Scientist: How does the starting antibody Fv sit on its target, the tRNA-binding arm domain of a bacterial valyl-tRNA synthetase?

Target: MKPEIKIANVDGKKALVVNGRSLLNKQQVTDQIAALNERMTKQLPAAKAKLNAKDLLAQAEANIDRQIAQAAEVKTELEAVVSQLD

Starting design: VH: EVQLVESGGGLVKPGGSLKLSCAASGFPFSSYSMSWVRQTPEKRLELVAHIDPDGSLTYYPDTVKGRFTISRDNAKNTLYLQMSSLKSEDTAMYYCTRDDIFWLYFDYWGQGTTLTVSS VL: DIVMTQSHKFMSTSVGDRVSITCKASQDVSDYLAWYQQRPGQSPKLLIYSTDFINTGVPDRFTGSGSGTDFTFTISSVQAEDLAVYYCQQSATQQETFGGGTKLEIK

Colleague: The structures and outcomes here all come from computational prediction, and none has been confirmed by experiment. Numbering is sequential along each chain; H: marks heavy-chain residues, L: light-chain residues, and target residues have no prefix.

In CDR-H3, H:Ile101, H:Phe102 and H:Trp103 lie against a largely hydrophobic patch including Pro3, Val18, Leu36 and Val74. CDR-H2 and CDR-L3 meet the strand from Arg21 to Leu23, CDR-H1 rests on the helix around Asp31, and CDR-L2 on the helix around Gln67. Each mutant is made from the incumbent, the best design so far, and its mutations carry forward only if it takes over.

Scientist: What happens with H:D52H + H:W103Y + H:L104S + L:Q94L? H:Asp52 hydrogen-bonds to the Leu23 backbone, H:Trp103 lies on the hydrophobic patch, and H:Leu104 and L:Gln94 touch Arg21.

Colleague: A large predicted loss. The mutant has no reliable pose, so its contacts cannot show which mutation is responsible.

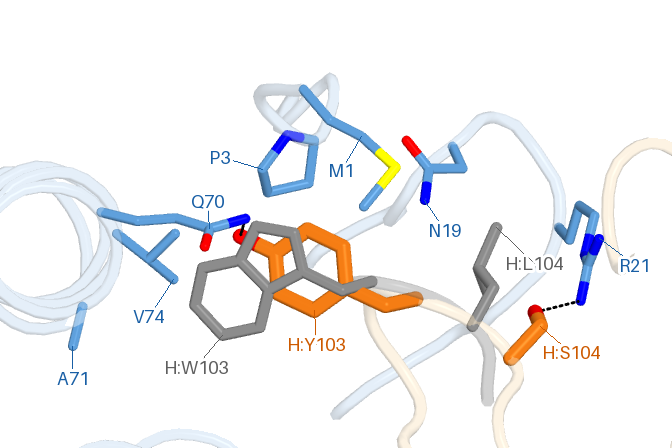
H:W103Y and H:L104S near Pro3, Arg21 and Val74, with old side chains gray, new ones orange and target residues blue. In every panel, a dashed line is a polar contact in that particular model; a bond that most other predictions lack is treated as absent in the text.

Scientist: And L:D52H alone? The aspartate forms a salt bridge with Arg66 and a backbone hydrogen bond to Asn63.

Colleague: Predicted binding is weaker. The backbone bond survives but the salt bridge goes, probably because histidine lacks the negative charge that complements Arg66.

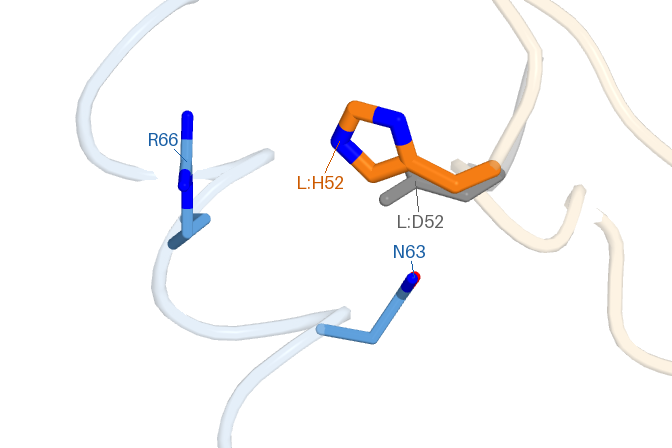
L:D52H with Asn63 and Arg66.

Scientist: What about L:T56A, where the threonine packs against Gln43 and Leu44?

Colleague: The modelled interface improves, making this the incumbent. Alanine only grazes those residues and Ala47, while H:Tyr105 gains a hydrogen bond to Arg39. The smaller side chain may let the Fv settle more comfortably against the helix.

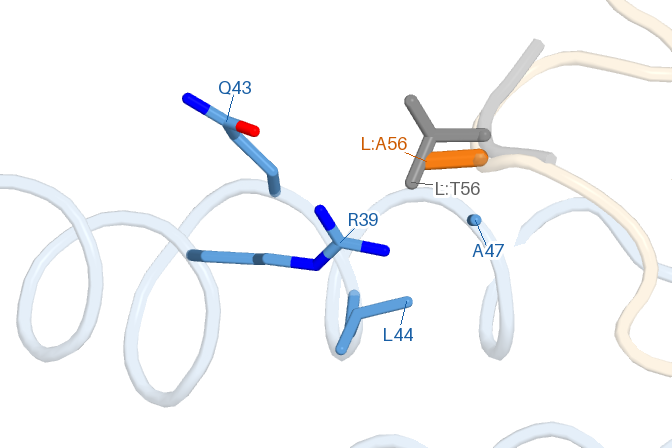
L:T56A with Arg39, Gln43, Leu44 and Ala47.

Scientist: How does H:Y32W + H:D54N fare? The tyrosine brushes Gln32 and Ala35, and the aspartate just reaches Gln28.

Colleague: It is predicted to bind better, and both mutations are kept. H:Trp32 packs against Gln32 and Ala35, and H:Asn54 hydrogen-bonds to Gln28. The broader ring, the new amide or both could be tightening the hold on that helix.

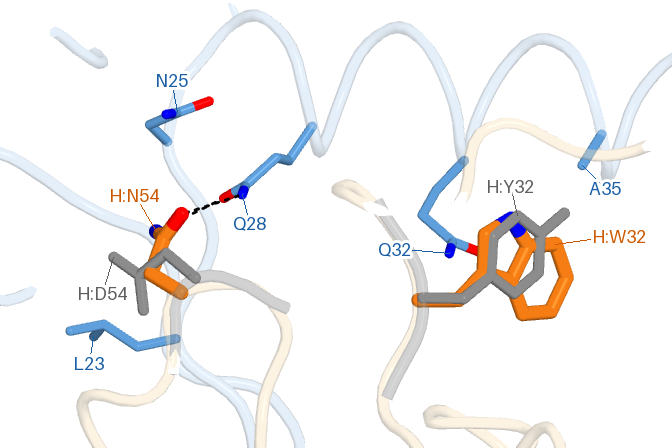
H:Y32W and H:D54N near Gln28, Gln32 and Ala35.

Scientist: Consider H:I101E + H:W103I + L:Y49Q + L:A92W. H:Ile101 and H:Trp103 cover the hydrophobic patch, L:Tyr49 hydrogen-bonds to Arg39 and Gln67, and L:Ala92 skims Arg21.

Colleague: The modelled interface deteriorates sharply, leaving no dependable pose. Placing a charge beside Val18 and Leu24 while removing aromatic rings is plausibly costly, but the effects cannot be separated.

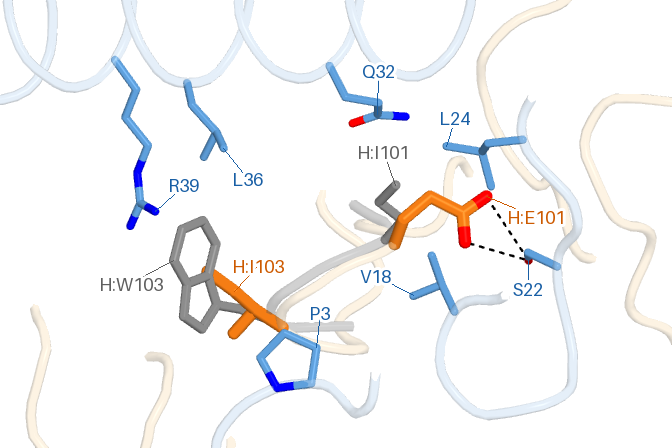
H:I101E and H:W103I near Val18, Leu24 and Leu36.

Scientist: And H:P53Y + H:I101L + L:D52W + L:N55E? H:Pro53 lightly touches Leu24 and its neighbours, H:Ile101 packs on Val18 and Leu24, L:Asp52 pairs with Arg66, and L:Asn55 has no consistent contact.

Colleague: Predicted binding is much weaker, and the placement is uncertain. Losing the acid opposite Arg66 may contribute, as it seemed to with L:D52H.

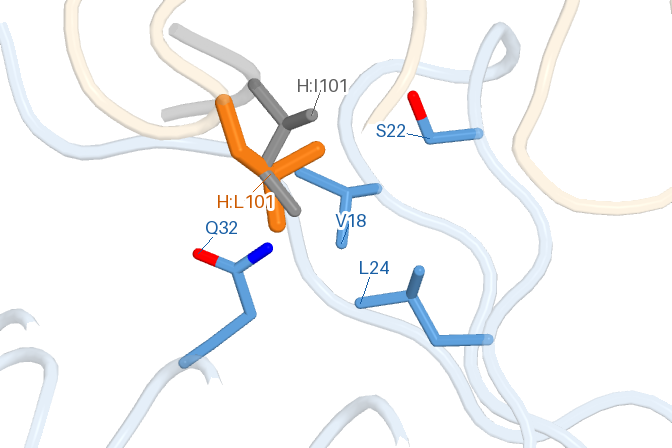
H:I101L with Val18, Ser22, Leu24 and Gln32.

Scientist: What does H:W103N do by itself? The tryptophan touches Met1, Pro3, Leu36, Ala71 and Val74, and hydrogen-bonds to Gln70.

Colleague: It brings a large predicted loss. The pose shifts: H:Asn103 bonds to Arg21 and Ser22 instead, and H:Ile101 loses Val18 and its backbone bond to Asn19. A small polar side chain apparently cannot replace the broad ring anchoring this loop.

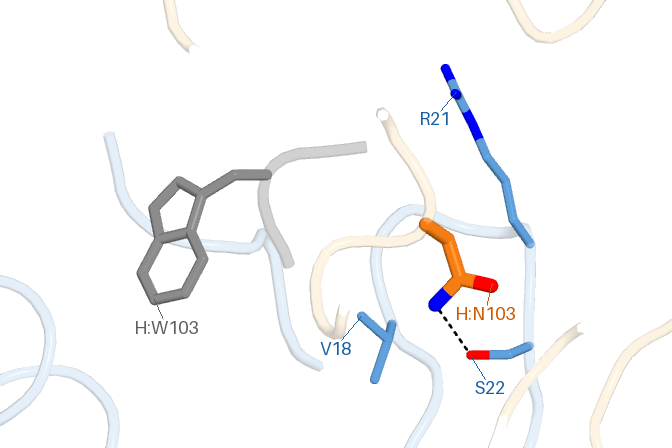
H:W103N with Val18, Arg21 and Ser22, the old binder laid onto the new pose.

Scientist: Take H:S33D + H:Y105R + L:Y32I + L:A92Y. H:Ser33 hydrogen-bonds to Ser22, H:Tyr105 lightly touches Arg39, L:Tyr32 packs on Met1, and L:Ala92 grazes Arg21.

Colleague: Predicted binding is stronger, so this becomes the incumbent. H:Asp33 and L:Ile32 keep the old contacts, and L:Tyr92 makes a backbone hydrogen bond to Arg21. H:Pro53 and H:Phe102 now pack on Leu24, which H:Ile101 leaves. That repacking may outweigh placing H:Arg105 near the like-charged Arg39, but no single mutation can be credited.

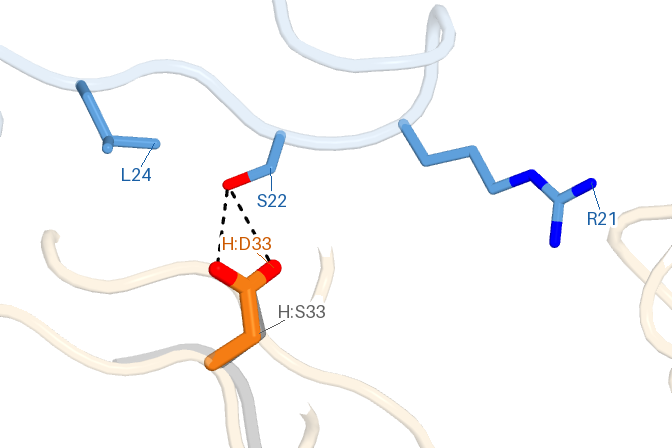
H:S33D with Arg21, Ser22 and Leu24.

Scientist: What of H:D33Y + H:S56F + H:L57I + L:T93N? H:Asp33 bonds to Ser22, H:Ser56 brushes Leu23, H:Leu57 packs on both, and the L:Thr93 backbone bonds to Arg21.

Colleague: This mutant is predicted to bind worse. H:Tyr33 packs on Arg21 and Ser22, and H:Phe56 on Leu24, but H:Ile57 hardly reaches the strand and L:Asn93 loses steady contact. H:Asp52 also loses its Leu23 bond, so the added bulk may disturb the fit along the strand.

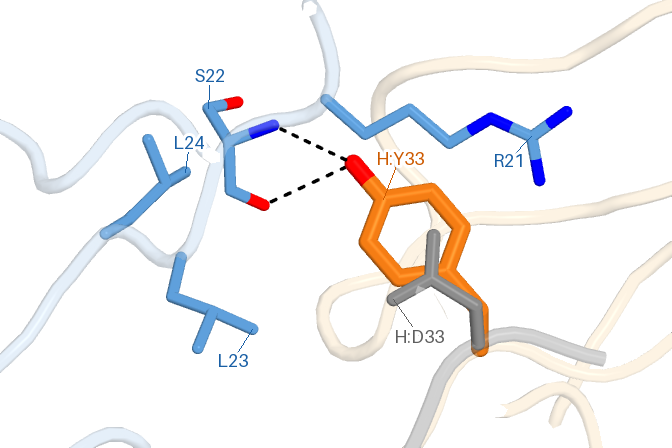
H:D33Y with Arg21, Ser22, Leu23 and Leu24.

Scientist: How about H:W32Y + H:L104Y + L:F53N + L:E96W? H:Trp32 touches Gln32; H:Leu104 touches Met1, Asn19 and Arg21; L:Phe53 lies across Arg66, Gln67 and Gln70; and L:Glu96 forms a salt bridge with Arg21.

Colleague: The modelled interface deteriorates badly. H:Tyr32 keeps Gln32, but H:Tyr104 misses Met1 and L:Trp96 scarcely meets Arg21. L:Asn53 hydrogen-bonds to Arg66 and Gln70, which probably cannot offset losing the ring and the salt bridge.

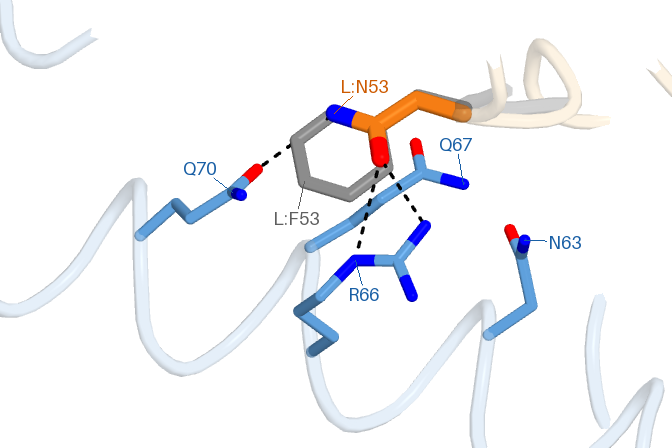
L:F53N with Asn63, Arg66, Gln67 and Gln70.

Scientist: And L:Y92F + L:T93Q? Both old residues hydrogen-bond to Arg21 through their backbones.

Colleague: Predicted binding is about the same, so the incumbent stays. L:Phe92 keeps its bond, while L:Gln93 only brushes Arg21. The tyrosine hydroxyl and the bond from position 93 seem dispensable here.

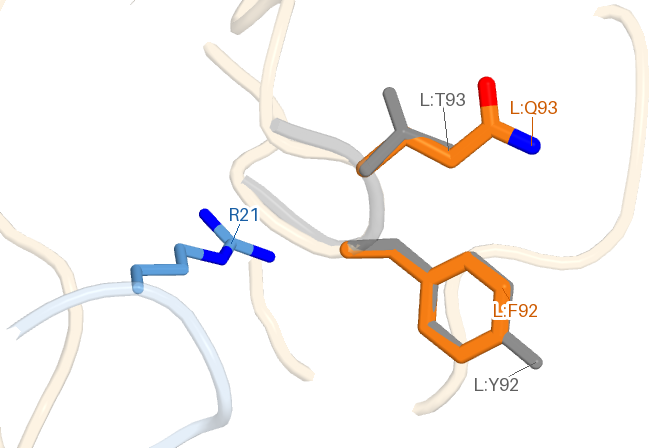
L:Y92F and L:T93Q with Arg21.

Scientist: What happens with H:W32Y + H:L104S + L:I32H + L:Q94Y? The old residues pack on Gln32, on Met1, Asn19 and Arg21, on Met1, and on Arg21, respectively.

Colleague: The predicted loss is large. L:His32 keeps Met1, and L:Tyr94 bonds to the Asn19 and Gly20 backbones, but H:Tyr32 and H:Ser104 make only glancing contact. Thinner heavy-chain packing is a plausible cause.

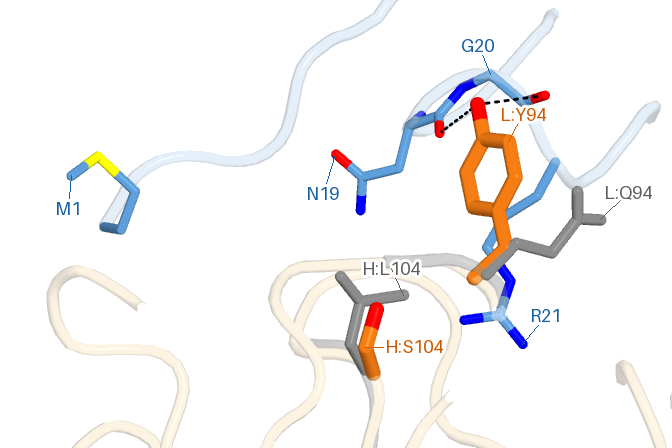
L:Q94Y and H:L104S with Met1, Asn19, Gly20 and Arg21.

Scientist: Consider H:D52Q + H:F102Y + H:R105Y + L:S91T. H:Asp52 bonds to the Leu23 backbone, H:Phe102 sits among Ile5, Val18, Leu24, Val74 and Leu78, H:Arg105 is near Arg39, and the L:Ser91 backbone bonds to Arg21.

Colleague: It is predicted to bind far worse. L:Thr91 keeps its bond and H:Tyr105 grazes Arg39, but H:Gln52 switches to the Arg21 backbone. H:Tyr102 bonds to Gln32 while losing Ile5 and Leu24. A hydroxyl may suit that greasy pocket poorly, though the switch at H:Gln52 could also matter.

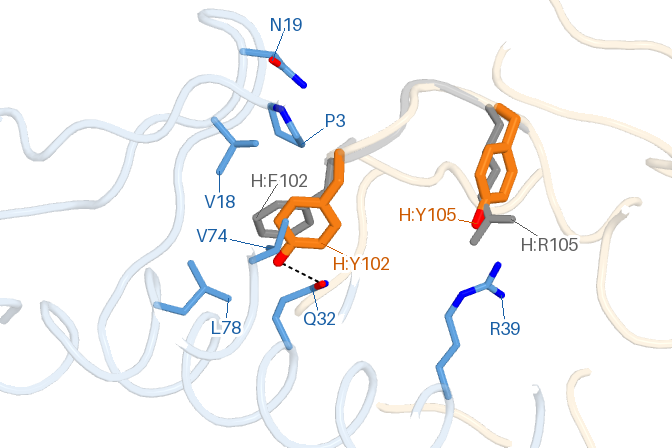
H:F102Y and H:R105Y near Val18, Gln32, Arg39 and Leu78.

Scientist: What about L:Y92N alone, given the tyrosine's backbone bond to Arg21?

Colleague: The modelled interface is essentially unchanged, and the tyrosine stays. Asparagine keeps the bond, as phenylalanine did, suggesting the backbone does the work here.

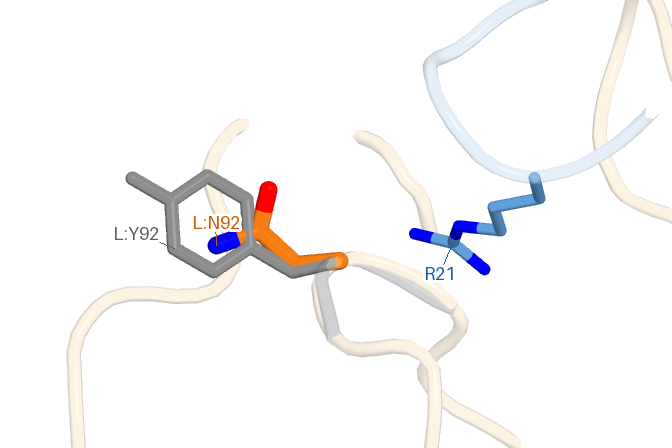
L:Y92N with Arg21.

Scientist: And H:S31V + L:Y49G? The serine hydrogen-bonds to Asp31 and, through its backbone, to Gln32; the tyrosine bonds to Arg39 and Gln67.

Colleague: Predicted binding is far weaker, with no trustworthy pose. Both mutations remove a hydrogen-bonding hydroxyl, and either could be responsible.

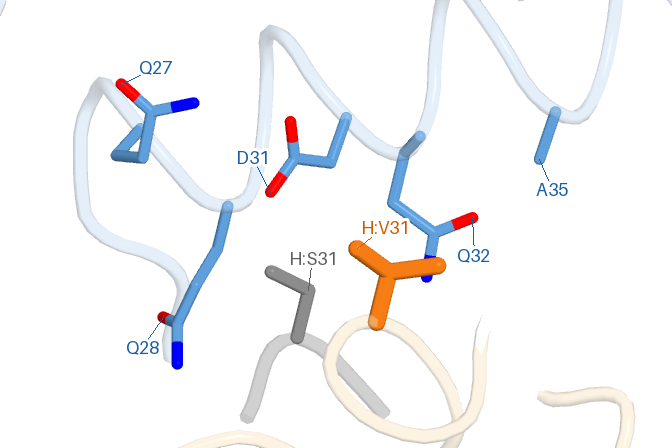
H:S31V near Gln28, Asp31 and Gln32.

Scientist: How does H:S31T + H:D52N do? H:Ser31 touches Gln28 and bonds to Asp31, while H:Asp52 touches Ser22 and bonds to the Leu23 backbone.

Colleague: The modelled interface deteriorates greatly. H:Thr31 loses the Asp31 bond, and H:Asn52 keeps Leu23 but loses Ser22. H:Ser30 and H:Asn54 also lose their bonds to Gln28. Threonine's extra methyl may crowd the helix, though the lost charge could contribute too.

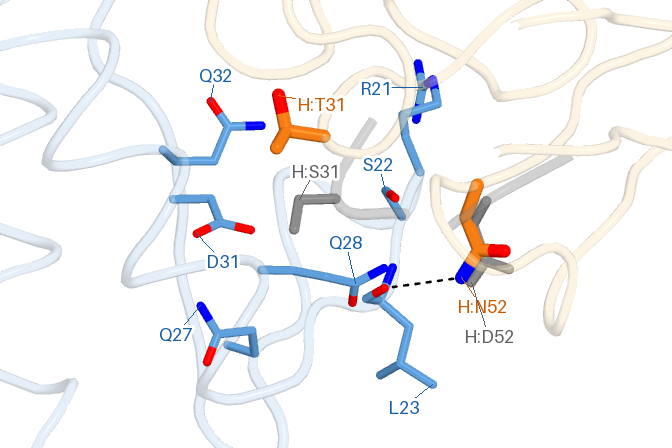
H:S31T and H:D52N near Ser22, Leu23, Gln28 and Asp31.

Scientist: What of H:R105Y + L:I54Q? The arginine sits near Arg39, and the isoleucine packs on Asn63, with backbone bonds to Asn63 and Gln67.

Colleague: A predicted loss. L:Gln54 keeps those contacts and H:Tyr105 removes the like-charge pairing, so the local contacts don't explain it. Elsewhere, H:Pro53 and H:Phe102 leave Leu24, which may matter.

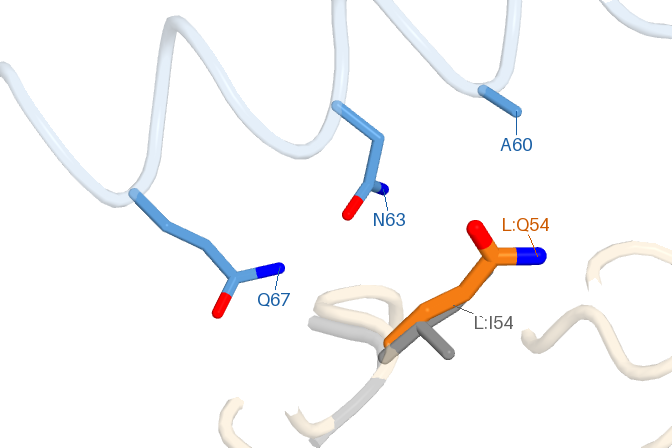
L:I54Q with Ala60, Asn63 and Gln67.

Scientist: Which design is best overall?

Colleague: The incumbent carrying H:Y32W + H:S33D + H:D54N + H:Y105R + L:Y32I + L:T56A + L:A92Y. It is predicted to bind far better than the start, with a confidently modelled interface.

Final design: VH: EVQLVESGGGLVKPGGSLKLSCAASGFPFSSWDMSWVRQTPEKRLELVAHIDPNGSLTYYPDTVKGRFTISRDNAKNTLYLQMSSLKSEDTAMYYCTRDDIFWLRFDYWGQGTTLTVSS VL: DIVMTQSHKFMSTSVGDRVSITCKASQDVSDILAWYQQRPGQSPKLLIYSTDFINAGVPDRFTGSGSGTDFTFTISSVQAEDLAVYYCQQSYTQQETFGGGTKLEIK

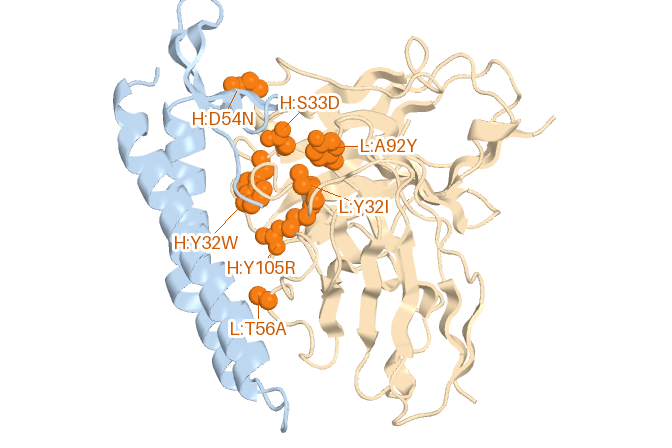
The whole final complex, target pale blue and binder pale orange, with side chains that differ from the start as orange spheres.

Scientist: So what does this target want from a binder?

Colleague: The predictions favor a hydrophobic CDR-H3 on the patch around Pro3, Val18 and Val74, with H:Trp103 as the best-supported anchor, flanked by H:Ile101, H:Phe102 and H:Leu104. They favor acids facing the arginines: L:Asp52 at Arg66 and, on less direct evidence, L:Glu96 at Arg21 and H:Asp100 at Arg39. A small alanine suits L:56, while L:92 tolerates varied side chains.

Judging only from combined mutations, they also favor small, polar H:Ser31, broad H:Trp32 and the amide of H:Asn54 against the Gln28 to Gln32 helix, H:Asp52 along the strand, and aromatic L:Tyr49 and L:Phe53 by Gln67. They argue against making the CDR-H3 anchors small or polar, removing those acids, or crowding CDR-H1 and CDR-H2, even where a replacement offers a new hydrogen bond.